Side-chain swaps in a minibinder against an ester cyclase

The target is an ester cyclase from Actinomycetes.

Target sequence: MDTEANKRTVRRVFEEAFTQGDLDVVDACLAPEAVDRHPFADDEPDFRAHLKGNIRMLRAALPDLAASVEDLVAEGDRVAARVHLTGTHTGAPLFGIAPTGSRVAVEQFHIVQCDEGARGVRHWAYVGVDQLAAQVAVTAAI

Starting binder sequence: MSEEELEEMLEFFKEVVKEYKKFGNEEILERLKEIMKKVLKEQLKDEDEETVEEAIKRLEEFFKER

Folding the sequences together gives this model.
Amino acid sequence: MDTEANKRTVRRVFEEAFTQGDLDVVDACLAPEAVDRHPFADDEPDFRAHLKGNIRMLRAALPDLAASVEDLVAEGDRVAARVHLTGTHTGAPLFGIAPTGSRVAVEQFHIVQCDEGARGVRHWAYVGVDQLAAQVAVTAAI
Amino acid sequence: MSEEELEEMLEFFKEVVKEYKKFGNEEILERLKEIMKKVLKEQLKDEDEETVEEAIKRLEEFFKER
């Protein structure tokens, strides 16, 4: 177990999969049994598929999607990440809203538990979905 | 940011702090606190100073628990 390797795994997901669209990185960086945890709901049992779907959706709506890792803290098998996610809504509809060229910028906080191979096995986060939706909607007035 | 969204974020942060306390590393906990403050300040940037100060006080309490 290497906390630097765990940090590298988490950074790759944001910088390579989210920002560059390299979805093979999701399969390289997450264990096949990886789950997405929620404080008050059941876990998502196939995090690889779920995450790739979310990345595809976001990149389709925001062709210039960028996820910048601003801070990383690792201890034991845990990595905490502060991520700045940005994009311009010029692509596919998002949250049922047609693109208007709105700029989005949200701050996210993620925590990942890694296995001994430095692959993520559990994830939970505050991702700011309501903020993203509000930013997309801000110029929809007619 | 709605009050519900703020409460959800703070409950999430509380759980993360609890997990990191298990490792017993005060230096790492201090770094975690500073990161969480950055997230709070950004999320609450359009709120008044009193709202931001109260949220930060609540966050700091998570780190003072035994």
């Amino acid at each position: 177990m290497d906390t630097e390797a765990n940090k590298r795994t988490v950074r790759r997901v944001f910088e390579e999969a989210f920002t560059q669209g390299d979805l093979d990185v999701v399969d390289a960086c997450l264990a096949p049994e990886a789950v997405d945890r929620h404080p008050f709901a059941d876990d998502e049992p196939d995090f690889r598929a779920h995450l790739k779907g979310n990345i595809r959706m976001l990149r389709a709506a925001l062709p210039d999607l960028a996820a910048s890792v601003e801070d990383l803290v690792a201890e034991g098998d845990r990595v905490a990440a502060r991520v700045h996610l940005t994009g311009t809504h010029t692509g596919a509809p998002l949250f049922g809203i047609a693109p208007t060229g709105s700029r989005v910028a949200v701050e996210q906080f993620h925590i990942v538990q890694c296995d001994e191979g430095a692959r993520g096995v559990r994830h939970w986060a505050y991702v700011g979905v309501d903020q993203l939706a509000a930013q997309v909607a801000v110029t929809a007035a007619i | 940011m709605s009050e519900e969204e703020l409460e959800e974020m703070l409950e999430f942060f509380k759980e993360v702090v609890k997990e990191y306390k298990k490792f017993g590393n005060e230096e790492i906990l201090e770094r975690l606190k500073e990161i969480m403050k950055k997230v709070l300040k950004e999320q609450l940037k359009d709120e008044d100073e009193e709202t931001v100060e109260e949220a930060i006080k609540r966050l700091e309490e998570f780190f003072k628990e035994r």

Every structure and binding outcome described here comes from calculation, not from measurement.

Mutant 1. The swap Q43M, in the binder's second helix, is predicted to leave binding about unchanged. Glutamine hydrogen-bonds to the target's Q131 and to the backbone of its E107. Methionine gives up the E107 bond but rests against both residues and reaches Q131 with a backbone hydrogen bond, which may compensate. The starting design remains the parent, the best design so far and the basis for the next mutant.

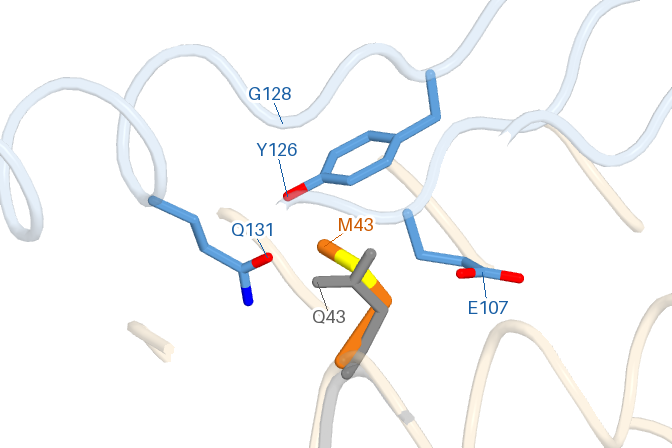
Q43M beside target E107, Y126, G128 and Q131, with the old side chain gray, the new one orange and target residues blue. Dashes in these pictures mark polar contacts in a single prediction; the text follows the consensus of the predictions, so the two can differ.

Mutant 2. Together, E5Q and M9L in the first helix and I28A in the second are predicted to boost binding. Q5 still touches target D130 but no longer places a negative charge beside it, plausibly relieving repulsion. L9 keeps methionine's contact with target Y126, while the small A28 only grazes target V73 and E75, and binder Y20 gains contact with V73. No single swap can take the credit, and all three pass into the new parent.

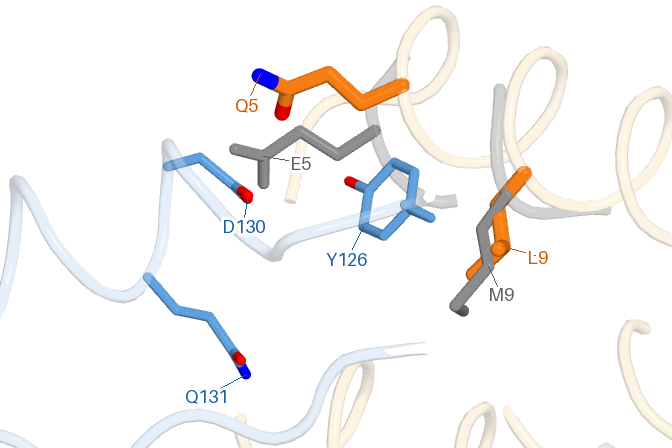
E5Q and M9L with target Y126, D130 and Q131.

Mutant 3. With L9R, F12Y and E19P, all in the first helix, predicted affinity falls steeply. In the parent, F12 lies on a hydrophobic patch formed by target F109, I111, W124, A125 and Y126, and binder E19 makes a salt bridge with target R78. The mutant docks differently, with R9 and Y12 reaching target F40 and P39, respectively. Proline removes the salt bridge and may distort the helix, though any of the swaps could contribute.

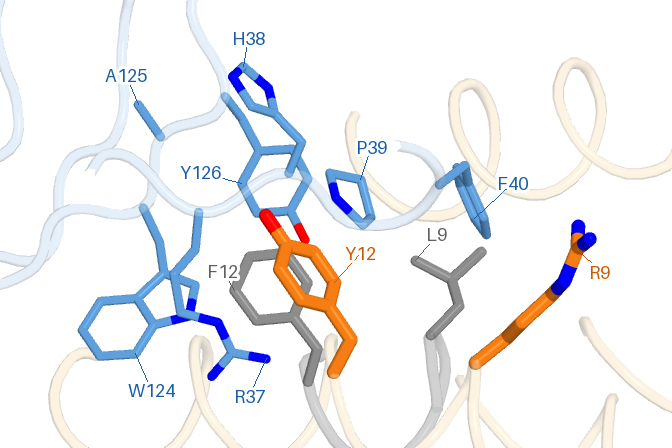
F12Y and L9R near target P39, F40, W124 and Y126, with the old binder laid onto the new pose.

Mutant 4. E42S, in the second helix, is predicted to be harmless but brings no gain. Serine stays against target E107 and removes a nearby negative charge, yet binder Q43 loses a hydrogen bond to target Q131. The two effects may cancel, and the parent is kept.

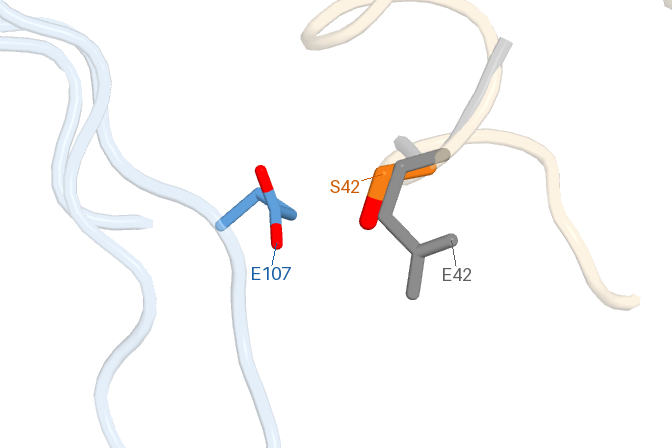
E42S next to target E107.

Mutant 5. Reversing a charge in the first helix with E8K leaves predicted affinity about level. Glutamate and lysine both lean on target F40, suggesting that this contact depends little on the sign of the charge. The swap is not carried forward.

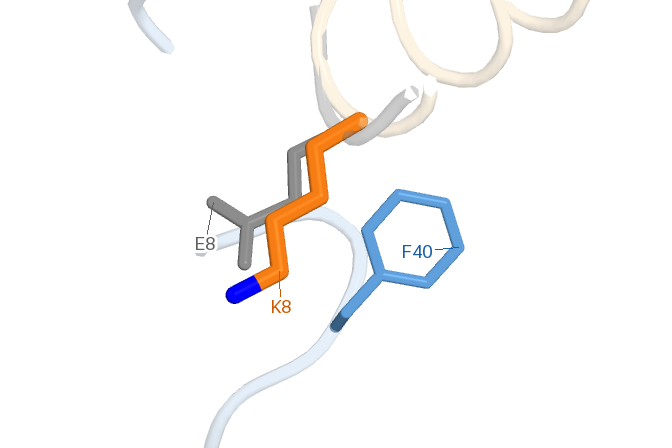
E8K alongside target F40.

Mutant 6. The combination of Y20F, F23G and Q43F is predicted to bind worse. In the first helix, F20 lacks the hydroxyl that lets tyrosine hydrogen-bond to the backbone of target V73 and A80, and G23 gives up most of a ring's contact with target E75, G76 and R78. F43 still touches target E107 and Q131 but bonds to neither. Lost hydrogen bonds and lost packing are both plausible causes.

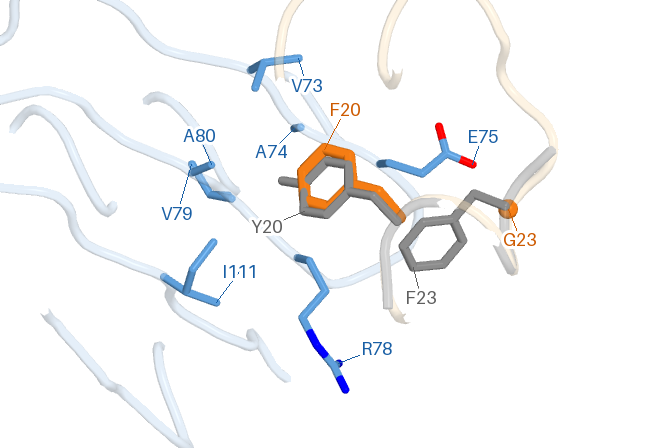
Y20F and F23G with target residues including V73, E75, R78 and A80.

Mutant 7. Q5S, N25H and K38R are strongly disfavored by the calculation. S5 hydrogen-bonds to target D130, and H25, in the loop between the helices, preserves the bond to target E75. In the second helix, R38 forms a salt bridge with target D71 while lying near the positive target R82, just as lysine does. These contacts do not explain the drop.

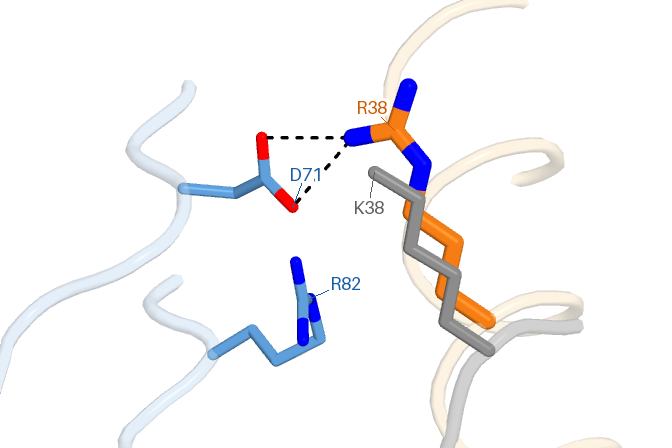
K38R with target D71 and R82.

Mutant 8. With V39S alone, in the second helix, predicted affinity rises. Valine touches target R82 and F109, whereas serine keeps the R82 contact and hydrogen-bonds to target E107. A small hydroxyl group probably suits this charged spot better than a branched hydrocarbon does. Binder Q43 also settles against E107, although binder V16 and L32 lose touch with target F109, and binder I35 with target R82. This mutant becomes the parent.

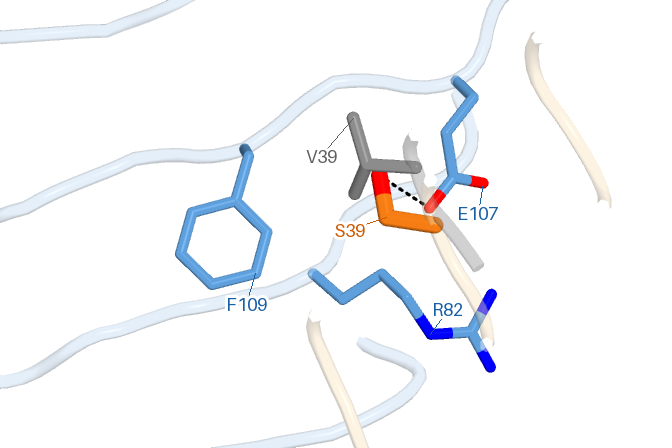
V39S among target R82, E107 and F109.

Mutant 9. M1F, at the binder's N-terminus, is predicted to be very harmful. Phenylalanine retains methionine's contact with target Y126 and adds one with target Q131, so the contacts offer no clear reason for the loss. Touching more of the target does not guarantee a better prediction.

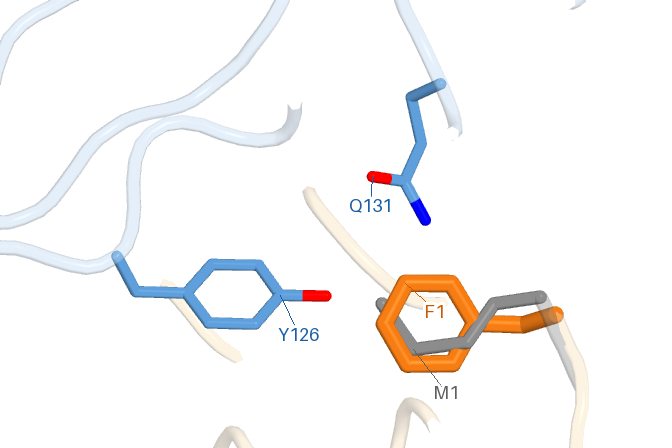
M1F near target Y126 and Q131.

Mutant 10. Combining F12M, F23P and M36L is predicted to diminish binding sharply. M12 stays on the hydrophobic patch but no longer reaches target I111, while L36 keeps the contact with target F109. P23 has no lasting hold on the target, and nearby binder N25 loses its hydrogen bond to target E75. Removing two aromatic rings may cost packing, and proline may unsettle the end of the first helix.

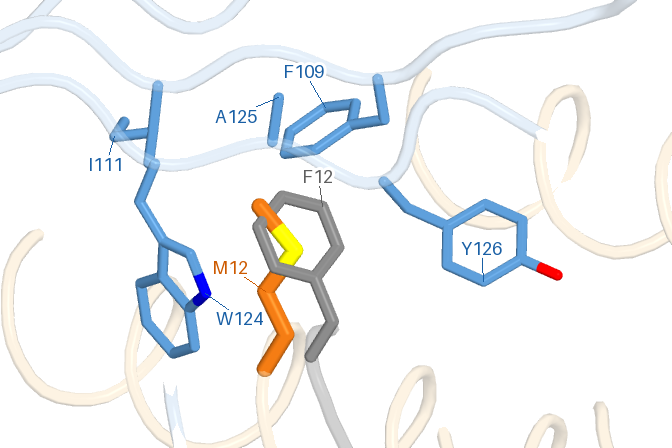
F12M against target F109, I111, W124, A125 and Y126.

Mutant 11. E8D makes little difference to predicted binding. Glutamate rests on target Y126 in the current parent, whereas the shorter aspartate only brushes that residue and target F40. Like E8K, this suggests that binder position 8 contributes little. The parent stays as it is.

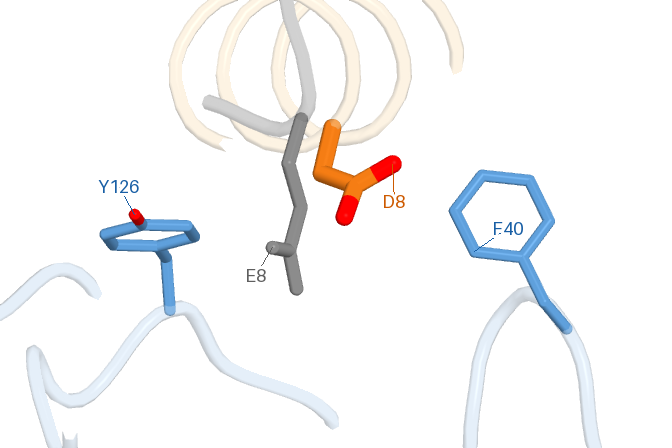
E8D with target F40 and Y126.

Mutant 12. The set L9K, R31A and E42R is predicted to bind far worse. In the parent, these positions touch target Y126, V73 and E107, respectively. The calculation cannot place the mutant reliably, so its new contacts are unknown. Putting a charge at the hydrophobic position 9 is one possible cause, but the other swaps cannot be excluded.

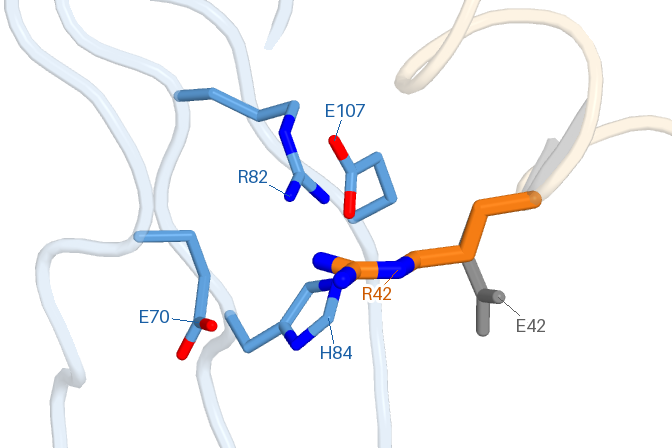
E42R near target E70, R82, H84 and E107, with the mutant laid onto the parent's pose.

Mutant 13. When N25D, I35M and M36Q come together, predicted affinity drops a long way. Again no dependable pose emerges, so any explanation rests on the parent's contacts. D25 would bring a negative charge to where asparagine hydrogen-bonds with target E75, and Q36 would set a polar amide where methionine meets target F109. Binder I35 also touches F109, along with target D71 and V73, and this mutant cannot separate the three effects.

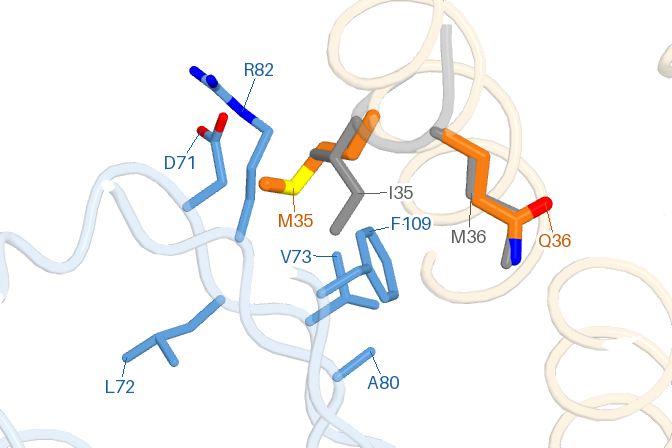
I35M and M36Q near target D71, V73, R82 and F109, with the mutant laid onto the parent's pose.

Mutant 14. The calculation disfavors E8T, S39K and Q43E as a group. T8 stays on target Y126. K39 replaces serine's hydrogen bond to target E107 with one to that residue's backbone, while E43 loses glutamine's bond to the same backbone and makes only glancing contact. A new negative charge near E107 may be part of the cost.

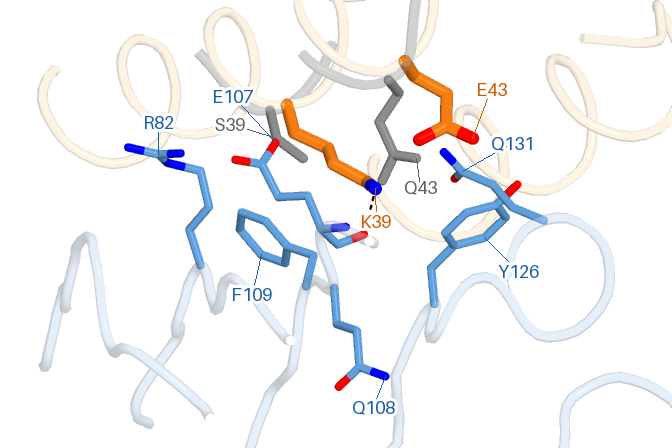
S39K and Q43E with target R82, E107, Q108, F109, Y126 and Q131.

Mutant 15. On its own, I35M is predicted to be harmless. Methionine keeps isoleucine's contacts with target D71, V73 and F109 and extends to target L72, A80, A81 and R82. The wider reach brings no clear benefit, so the parent keeps isoleucine. The result suggests that the loss in mutant 13 involves N25D, M36Q or both.

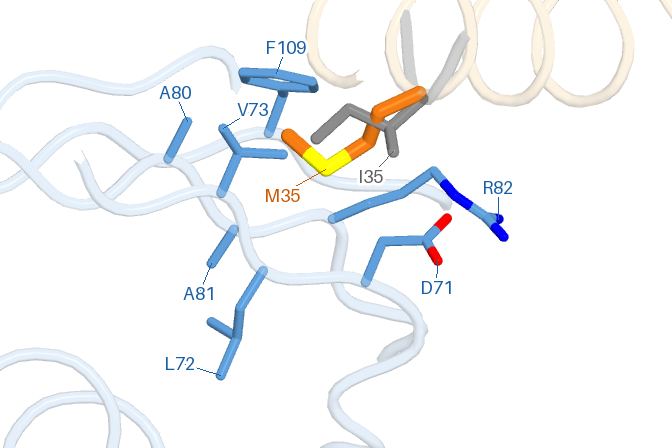
I35M among target D71, L72, V73, A80, A81, R82 and F109.

Mutant 16. E42W is predicted to bind about as well as the parent. Tryptophan spreads beyond target E107 onto target H84, A105 and V106, but binder S39 loses packing against target R82 and E107, as does binder Q5 against target D130. Gains and losses may balance, and the swap is not kept.

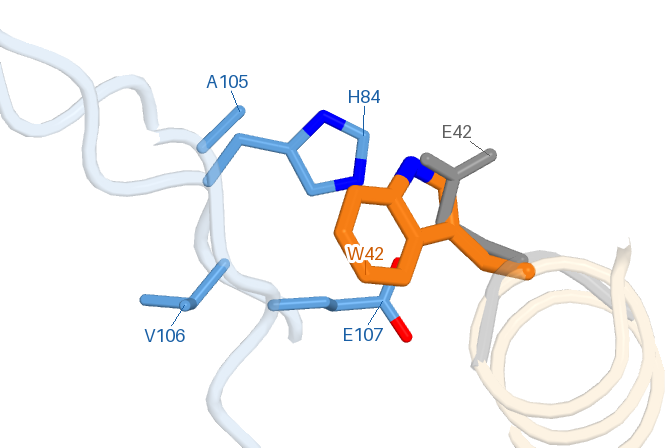
E42W beside target H84, A105, V106 and E107.

Mutant 17. E15P, N25D and E42Q are together predicted to diminish binding greatly. The binder adopts another pose, in which position 15 leaves target W124 for target E75 and R78, and position 42 leaves target E107 to hydrogen-bond with target D130. D25 holds no stable contact. A proline within the first helix and repulsion between D25 and target E75 could each promote the shift.

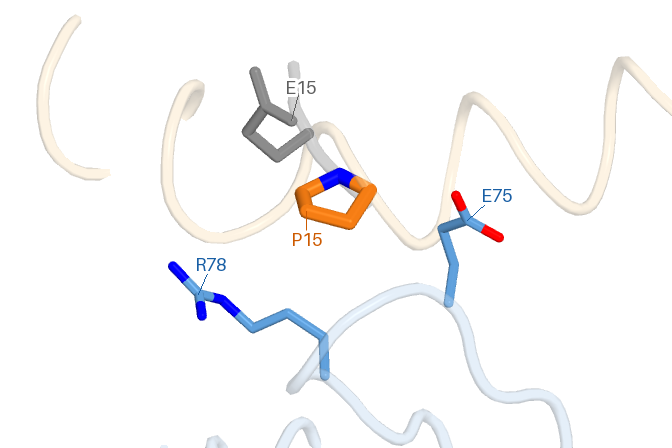
E15P near target E75 and R78, with the old binder laid onto the new pose.

Mutant 18. The first-helix swaps F13Y, E19M and Y20G are predicted to be highly harmful. The pose changes, and neither Y13 nor G20 stays in touch with the target. M19 trades the salt bridge to target R78 for packing on much of the surface that binder Y20 covers in the parent. Losing that tyrosine's ring and hydrogen bonds is a likely contributor, though it is not tested alone.

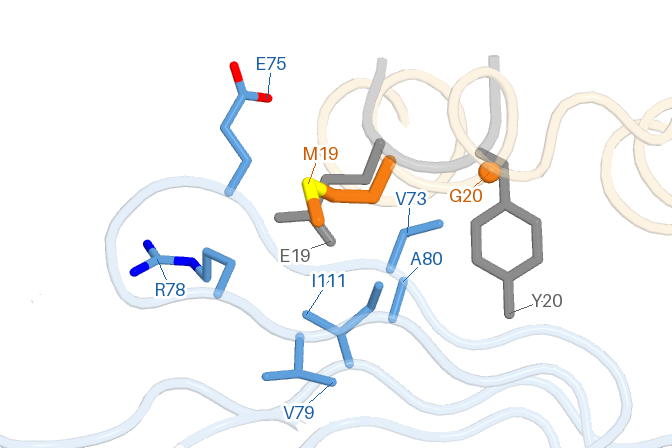
E19M and Y20G near target V73, E75, R78, A80 and I111, with the old binder laid onto the new pose.

The best design overall is mutant 8, which carries E5Q, M9L, I28A and V39S. It is predicted to bind far better than the starting design, and its interface is modelled with confidence.

Final binder sequence: MSEEQLEELLEFFKEVVKEYKKFGNEEALERLKEIMKKSLKEQLKDEDEETVEEAIKRLEEFFKER

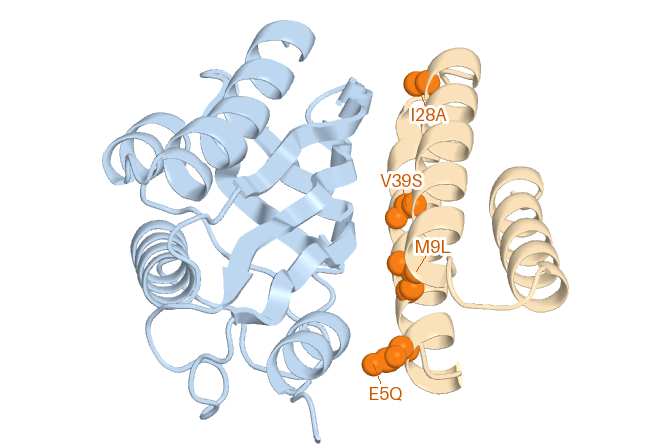
The whole final complex, with the target pale blue, the binder pale orange and side chains that differ from the start as orange spheres.

Against this target, the predictions favor a hydrophobic center bordered by well-matched polar groups. Binder L9, F12, F13, V16, I35 and M36 cover the target's F109, I111, W124 and Y126. Binder Y20 supplies both a ring for packing and a hydroxyl for the backbone of target V73 and A80, while binder F23 covers target E75, G76 and R78. The case for keeping these aromatic residues rests on their contacts and on mutants with several swaps, so their individual worth is uncertain.

Around that center, the clearest preference is for serine at binder position 39, where it hydrogen-bonds to target E107. The favored design also places neutral amides, Q5 and N25, beside the acidic target D130 and E75, and keeps salt bridges from binder E19 to target R78 and from binder K38 to target D71. Binder positions 8 and 42 accept varied side chains, and 35 and 43 accept methionine, without predicted gain. The predictions argue against phenylalanine at binder position 1, and against combinations that put proline or glycine in the first helix, a positive charge at position 9 or aspartate at position 25.